The target is ribosomal RNA small subunit methyltransferase G from Bacillota.

Target sequence: MTEDFADILAARAAEAGIPLTDRQLEQFSRYNALLLRWNERMNLTALTSPEDVAVKHIVDSLAAYDEDLFARAQTLVDVGTGAGFPGLPLAIYAPHVSVTLMDALKKRIAFLEEAVRELRLTNVACIHARAEGAARTHTYREQYDIAVSRAVARLPVLVEYALPFVRVGGTFLALKGRVYRAEMAESTAAVRLIGGGEMRARPVSLPGLDDVRAVVYIRKERPTPDAYPRRAGLPGKEPLGRGVGAHTAAAAGSVPRREENRAEENNAERAHMVKGYPKGLRRRK

Starting binder sequence: MLKIKIEFEGEPQPYEDEDGIRYVQMVSLEVDGKKFLVLVDISRKMSEEEVEEYLRKRVEEER

Computed backbone of the complex, before any changes:
């Protein structure tokens, strides 16, 4: 079974143009085994078969890798990392980048801390925190070259959570599914308000799947105004641009389209947005 | 010159900013075989020719 995972992952990653070293394959195999073991005690993922984990978690996470962007990057934060996707696979693949894995649920952080130890990763810090609080501290605010998220919240919400961590000149990467075009359009006001520039998206094809996926790029062009992110819970309750989006949607004859990917994305969305307020953040040394 | 392909997707979409109604245009862009989707801010209702010129200029400046 474990042998099957490494072989499957190597093949699927190669098909995606993401060749992995033997050491990286070993690390991903250990990560998979640990994930499945912890998943028996808590709901970290609905996806448990070797093929599903290899493609829909690992290769999907690595699709956020951008050679030019990561070559110049020193720091990355994964906001709402959950079981570590996409941040932990990216930390394995790009070991020169210092990766912060941030999640509001302490049990998830406990899992991630064990994963970092088991994989012997030296470039990863795990932080139990809510994004809204952490992004107001000098330690984290606008300190990262890259922010990433595969959290299931709507993009305007993710923008308020994640862009404040990005330094001016850096980039936020959002991994999105079938409705990414609509999410980009509805996020325009939030992006400009929080300091972002024009959005771009790179379509992504996963091996053996017809799923529509893309990596949305938002460059941080200006500092985030001091008022943002708003207090904990408010971004989810009252997404930026909500009133404007409601008017615009009605005027354009649009209705929100339910074009989510399957249960695993829904499950991740609920897990990331559920309670669990961040404690003070611990710096790793 | 770079090999650039530009395809407009759908109609411009309105959104409201503190300065009033603005517009964005979804555009498929291919530069040297790499595909991107770009959401271009056309706050003054730029023509397709103006958007195309803007995008070509942006791509050349980023080389």
């Amino acid at each position: 079974m474990t042998e099957d995972f490494a072989d499957i992952l190597a093949a699927r990653a190669a098909e995606a143009g993401i060749p992995l070293t033997d050491r990286q394959l070993e690390q991903f195999s250990r990560y998979n085994a640990l994930l499945l073991r912890w998943n028996e005690r808590m709901n970290l993922t609905a996806l448990t078969s070797p093929e599903d984990v290899a493609v829909k978690h690992i290769v999907d996470s690595l699709a956020a890798y951008d050679e030019d962007l990561f070559a110049r990057a020193q720091t990355l934060v994964d906001v709402g990392t959950g079981a570590g996707f996409p941040g932990l696979p990216l930390a394995i693949y790009a070991p020169h980048v210092s990766v912060t894995l941030m999640d509001a649920l302490k049990k998830r952080i406990a899992f991630l801390e064990e994963a970092v130890r088991e994989l012997r990763l030296t470039n990863v810090a795990c932080i139990h925190a809510r994004a809204e609080g952490a992004a107001r501290t000098h330690t984290y605010r606008e300190q990262y070259d890259i922010a990433v998220s595969r959290a299931v919240a709507r993009l305007p919400v993710l923008v308020e959570y994640a862009l404040p961590f990005v330094r001016v000149g850096g980039t936020f990467l959002a991994l999105k599914g079938r409705v990414y075009r609509a999410e980009m359009a509805e996020s325009t006001a939030a992006v400009r308000l929080i300091g972002g520039g024009e959005m771009r998206a790179r379509p992504v094809s996963l091996p053996g799947l017809d799923d529509v996926r893309a990596v949305v790029y938002i460059r941080k062009e200006r500092p985030t105004p001091d008022a943002y992110p708003r207090r904990a819970g408010l971004p989810g309750k009252e997404p930026l641009g909500r009133g404007v989006g409601a008017h615009t949607a009605a005027a354009a004859g649009s209705v929100p389209r339910r074009e989510e990917n399957r249960a695993e994305e829904n499950n991740a969305e609920r897990a990331h947005m559920v309670k669990g307020y961040p404690k003070g953040l611990r710096r790793r040394k | 010159m770079l090999k650039i392909k530009i395809e407009f997707e759908g109609e411009p979409q309105p959104y409201e900013d503190e300065d009033g109604i603005r517009y964005v245009q979804m555009v498929s862009l291919e530069v040297d075989g790499k595909k991107f989707l770009v959401l271009v801010d056309i706050s003054r209702k730029m023509s397709e020719e103006e958007v195309e010129e803007y995008l070509r200029k942006r791509v050349e400046e980023e080389r």

Every structure and binding outcome described here is a computational prediction, not a measurement.

What happens when the binder takes L to R at position 37 and D to G at position 41? The pair is predicted to be strongly deleterious, and the variant cannot be placed reliably on the target. In the binder's fourth strand, L37 originally rests against target Y180 and R181 and pairs its backbone with A201, while D41 forms a salt bridge with target R192. Arginine may be repelled by R181, and glycine gives up the acid and tends to destabilize strands, but either could be responsible.

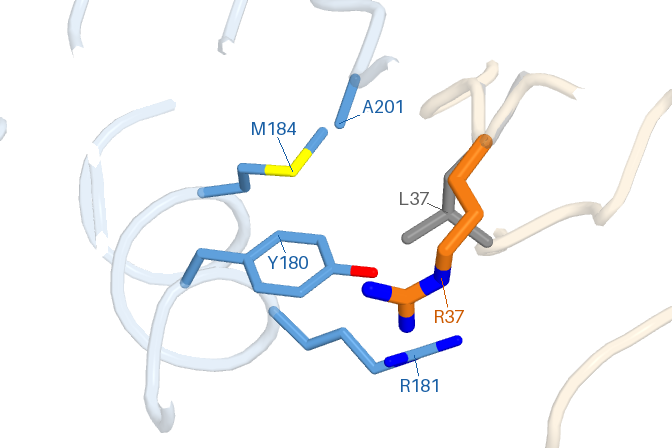
L to R at position 37, laid onto the earlier pose near target Y180, R181, M184 and A201, with the old side chain gray, the new one orange and target residues blue. Here and below, any dashes link polar atoms that lie close in one sampled model; the text counts only contacts that most of the models share.

How does Y to N at position 54, in the binder's helix, compare with the starting design? It is predicted to be neutral. The tyrosine lies against target E198 and hydrogen bonds to it, whereas the shorter asparagine makes no lasting contact. The pose shifts and binder V38 meets E198 instead, which may compensate. The starting design remains the current lead.

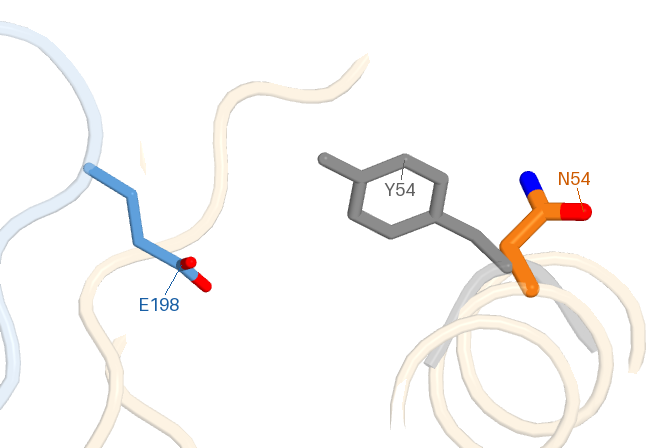
Y to N at position 54, with target E198.

What about V to L at position 24 together with K to W at position 35? This variant is predicted to bind far worse and is set aside. Beforehand, V24 in the third strand sits against target T188, and K35 in the fourth grazes target A201, R202 and P203. Both replacements add bulk and might crowd the interface, but with no dependable pose the cause stays uncertain.

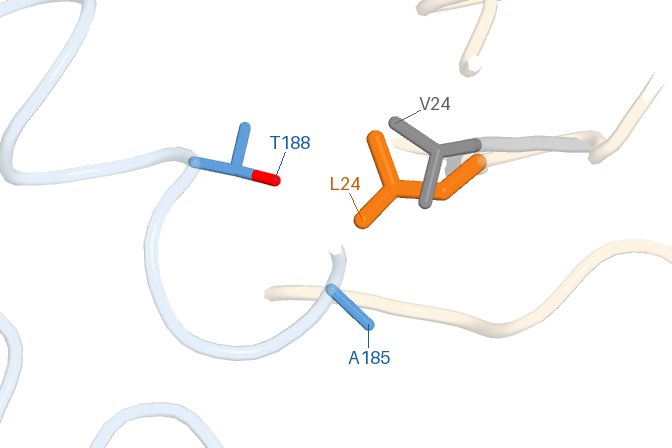
V to L at position 24, with target A185 and T188.

What does Y to I at position 15, in the second strand, do? The substitution is predicted to be harmless, but offers no gain and is not kept. Tyrosine spans T188, A189 and R192 on a target helix. In a shifted pose, isoleucine covers A185 and T188, and binder L39 also reaches A185. One set of nonpolar contacts seems to stand in for another.

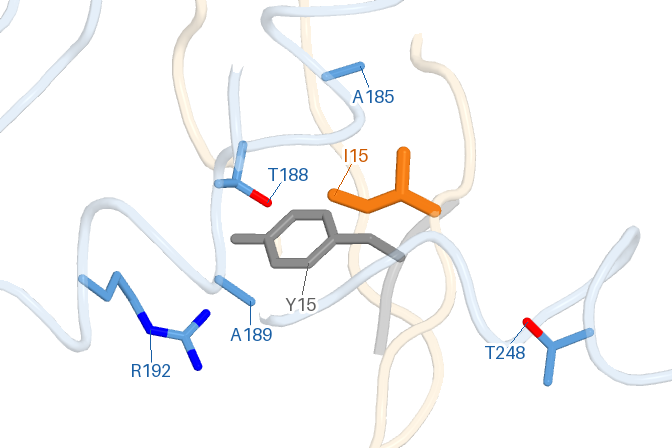
Y to I at position 15, with target A185, T188, A189, R192 and T248.

Does D to A at position 17, in a binder loop, make a difference? It is predicted to be beneficial, and the variant becomes the current lead. Old and new residues alike only brush target R192. The pose moves, however, and R192 trades its salt bridge with binder D41 for one with binder D19. Removing an acid may let this acidic loop settle more comfortably, though the exchange alone does not explain the gain.

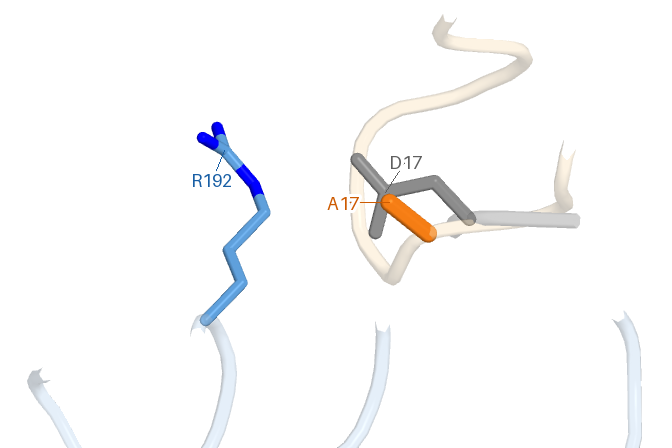
D to A at position 17, with target R192.

How does the new lead respond to V to T at position 38? Predicted binding is essentially unchanged, so valine stays. These similarly shaped side chains both skim target E198, M199 and R200, and the added hydroxyl finds no evident partner. Binder Q13 and V24 pick up contact with target V244, to no clear advantage.

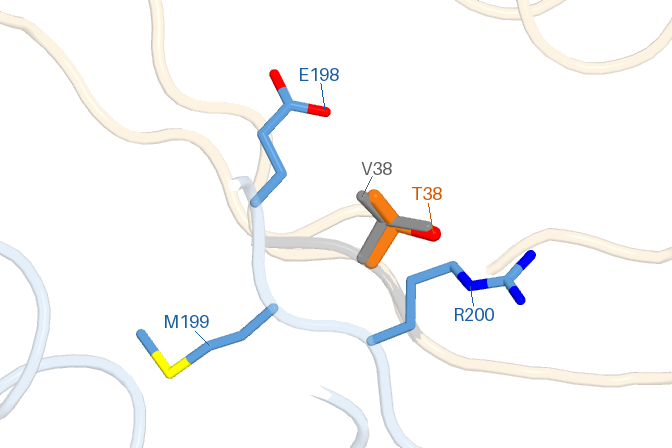
V to T at position 38, with target E198, M199 and R200.

And Y to L at position 15? This variant is a poorer predicted binder than the current lead and is dropped. Tyrosine lies firmly on target T188 and A189, while leucine only glances off A185 and T188. Binder V24 also loses T188, and target R192 returns from binder D19 to D41. Since isoleucine keeps a close fit and is tolerated, albeit in the starting design, snug packing may matter more than an aromatic ring.

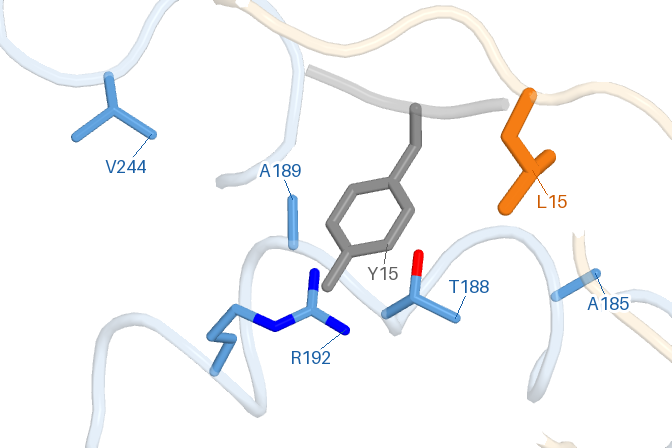
Y to L at position 15, with target A185, T188, A189, R192 and V244.

What comes of pairing L to V at position 37 with S to A at position 43? The combination is predicted to bind better and takes over as the current lead. Valine preserves leucine's contacts with target Y180 and R181 and the backbone pairing with A201. Position 43, in a loop, stays off the target either way. Binder E9 now presses against R181, while F36 loses target R200. Valine's preference for strands could help, but neither substitution is tested alone.

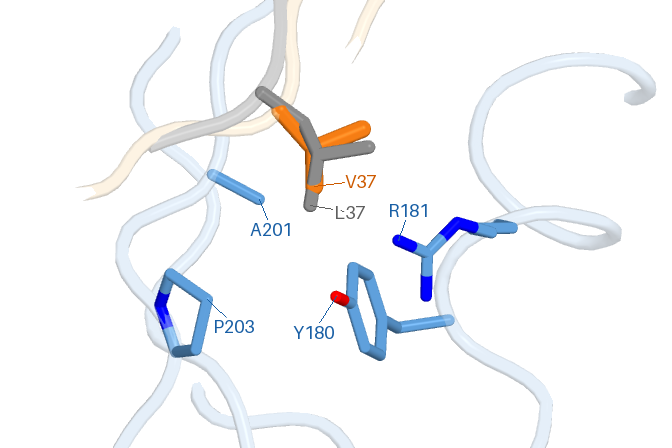
L to V at position 37, with target Y180, R181, A201 and P203.

What if the binder takes E to K at position 9 and L to E at position 39? The pair is predicted to be severely harmful, yields no trustworthy pose and is discarded. In the lead, loop residue E9 forms a salt bridge with target R181, and L39 rests on target M184 while its backbone pairs with M199. Lysine would put like charges together, and glutamate would put a charge against a greasy side chain. Either could account for the loss.

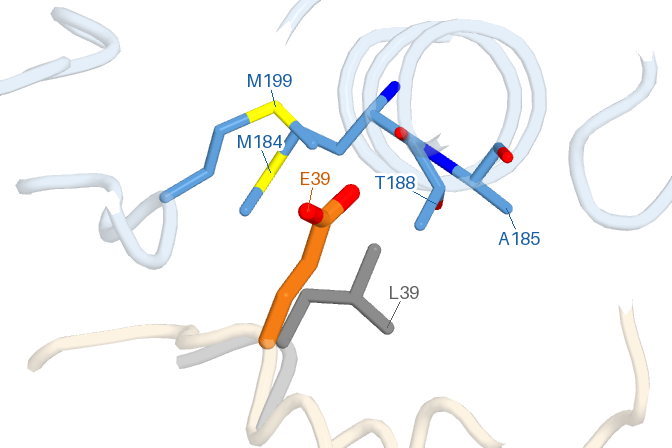
L to E at position 39, laid onto the earlier pose near target M184, A185, T188 and M199.

How do M to W at position 26 and Y to L at position 54 fare together? They are predicted to be neutral, leaving the lead unchanged. In the third strand, methionine touches target R181, and the broader tryptophan adds M184. Leucine gives up tyrosine's hold on target E198. As the pose shifts, binder K34 gains a salt bridge with target D66, but binder V37 leaves Y180. Gains and losses may simply cancel.

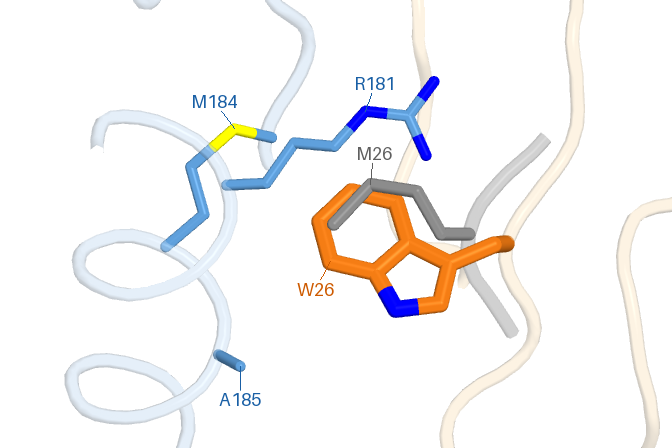
M to W at position 26, with target R181, M184 and A185.

What is the effect of D to S at position 19 with V to N at position 40? The variant is predicted to bind much worse and is not carried forward. Serine cannot replace the salt bridge from binder D19 to target R192, and asparagine loses valine's light touch on target E198. In the altered pose, binder D41 and Y54 also lose their hydrogen bonds to E198. The missing charge and a less strand-friendly residue at position 40 are both plausible causes.

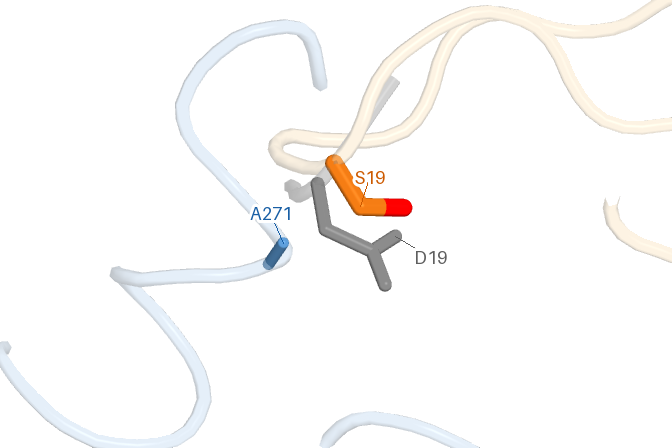
D to S at position 19, with the old binder laid onto the new pose and target A271 drawn.

What happens with Q to T at position 25 alongside M to W at position 26? Together they are predicted to be helpful, giving a new current lead. Glutamine has no stable target contact, while threonine just reaches A252. Where methionine meets only target R181, tryptophan lies against R181, M184, A252, G253 and V255, and its backbone hydrogen bonds with A252. The pose shifts, bringing binder Y15 to target V244 and binder K34 to target D66 and R202. The large ring appears to link the target's helix with a segment nearer its C terminus. It lacks that reach in the earlier variant with W26, so the credit belongs to the pair.

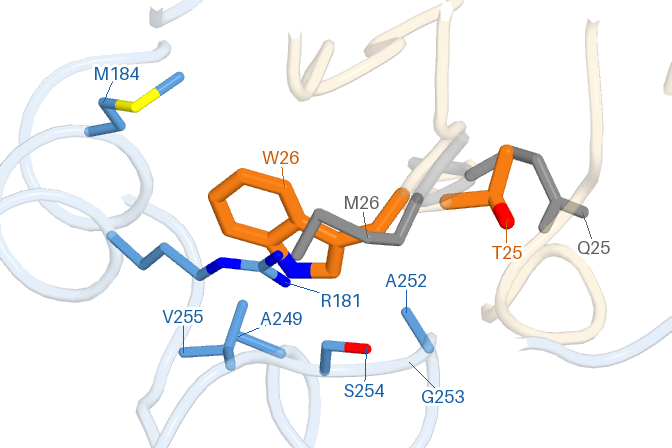
Q to T at position 25 and M to W at position 26, with the old binder laid onto the new pose near target R181, M184, A249, A252, G253, S254 and V255.

Does E to K at position 18 change anything? The charge reversal is predicted to be neutral and is not adopted. This loop glutamate only grazes target G241 and R242, and lysine makes no persistent contact, so little seems to be at stake. Binder T25 gains a hydrogen bond to the backbone of target A252 without improving the outcome.

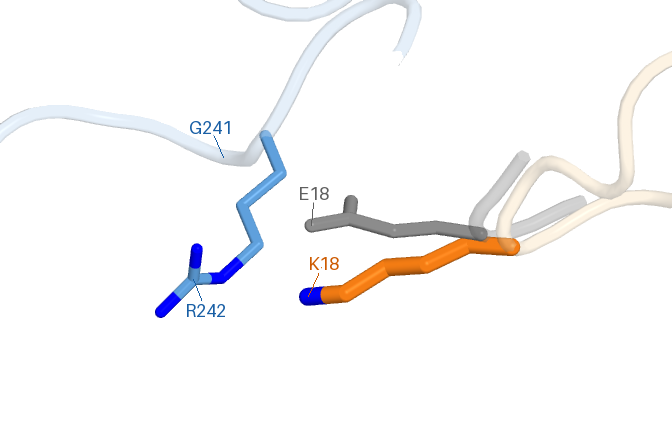
E to K at position 18, with target G241 and R242.

What about T to L at position 25? The substitution is predicted to be deleterious, so threonine stays. Leucine loses the slight contact with target A252, and binder R58 loses its salt bridge with target E198. Threonine's small, branched side chain may support the strand beside W26, though so light a contact explains the result only partly.

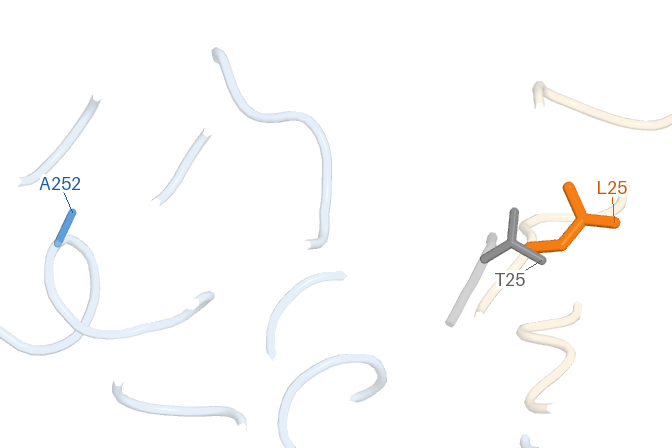
T to L at position 25, with target A252.

How does T to R at position 25 combined with V to L at position 37 compare? It is a poorer predicted binder, and the lead stands. Arginine makes no lasting target contact, while leucine retains valine's contact with target R181 and backbone pairing with A201. The pose shifts, and binder K34, F36 and L39 lose packing against target R202, A201 and A185, respectively. This fits a preference for compact, strand-favoring residues, without showing which substitution matters more.

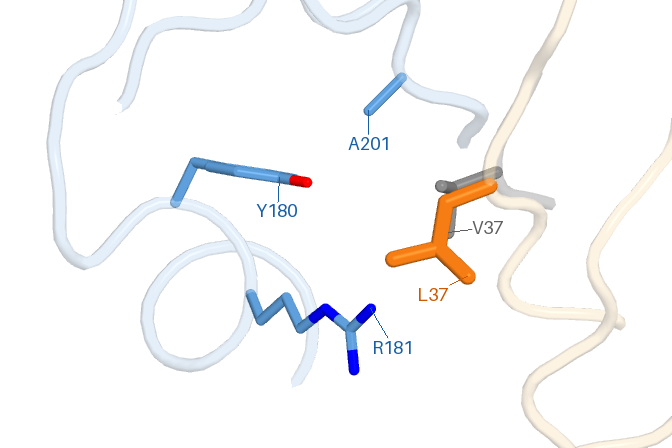
V to L at position 37, with the old binder laid onto the new pose near target Y180, R181 and A201.

What do G to A at position 10 and E to A at position 18, both in loops, accomplish? They are predicted to be harmless but no better, and are left out. Glycine skims target A252, G253 and R282, whereas alanine settles against A252. At position 18, alanine keeps only a faint contact with target R242. These peripheral adjustments seem too small to matter.

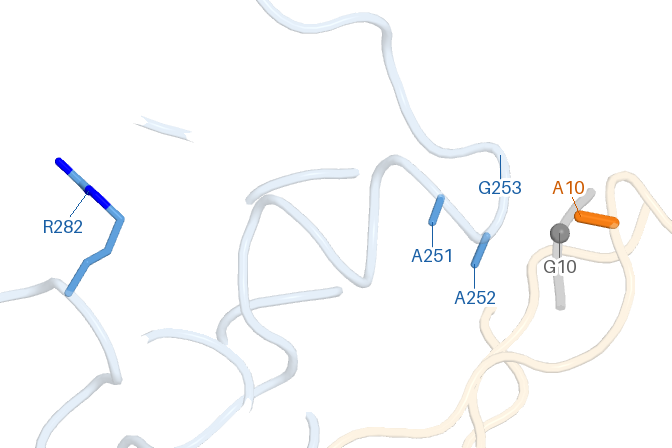
G to A at position 10, with target A251, A252, G253 and R282.

The best design overall carries D to A at position 17, Q to T at position 25, M to W at position 26, L to V at position 37 and S to A at position 43. It is predicted to bind far better than the starting design, with a confidently modelled interface.

Final binder sequence: MLKIKIEFEGEPQPYEAEDGIRYVTWVSLEVDGKKFVVLVDIARKMSEEEVEEYLRKRVEEER

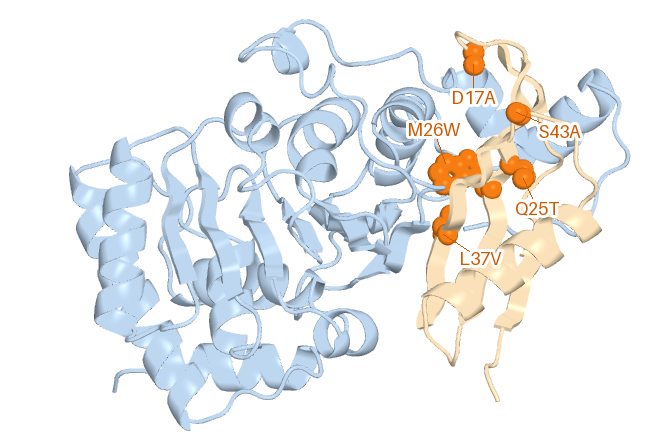
The whole final complex, with the target pale blue, the binder pale orange and side chains that differ from the start as orange spheres.

For this target, the predictions favor a binder strand whose backbone pairs with target M199 and A201. It carries nonpolar side chains: V37 against target R181, L39 against M184, A185 and T188, and the aromatic F36 against R200 to R202 and Y217. On the neighboring strand, they favor a large aromatic at position 26 beside a small threonine at position 25, reaching from target R181 and M184 to the segment around A252. Position 15 suits a side chain that fits closely near target T188.

Around this core, the favored design matches charges. Binder E7, E9, D41 and E62 meet target R283, R181, R192 and R200, respectively, while binder K34 meets target D66 and binder R58 meets E198 and E221. Positions 18, 38 and 54 tolerate the replacements tried.

The predictions argue against leucine at position 15 and against leucine or arginine at position 25. They also caution against charges at positions 37 and 39, added bulk at positions 24 and 35, asparagine at position 40, and removing the acids that face target R181 and R192, although those warnings all come from paired substitutions.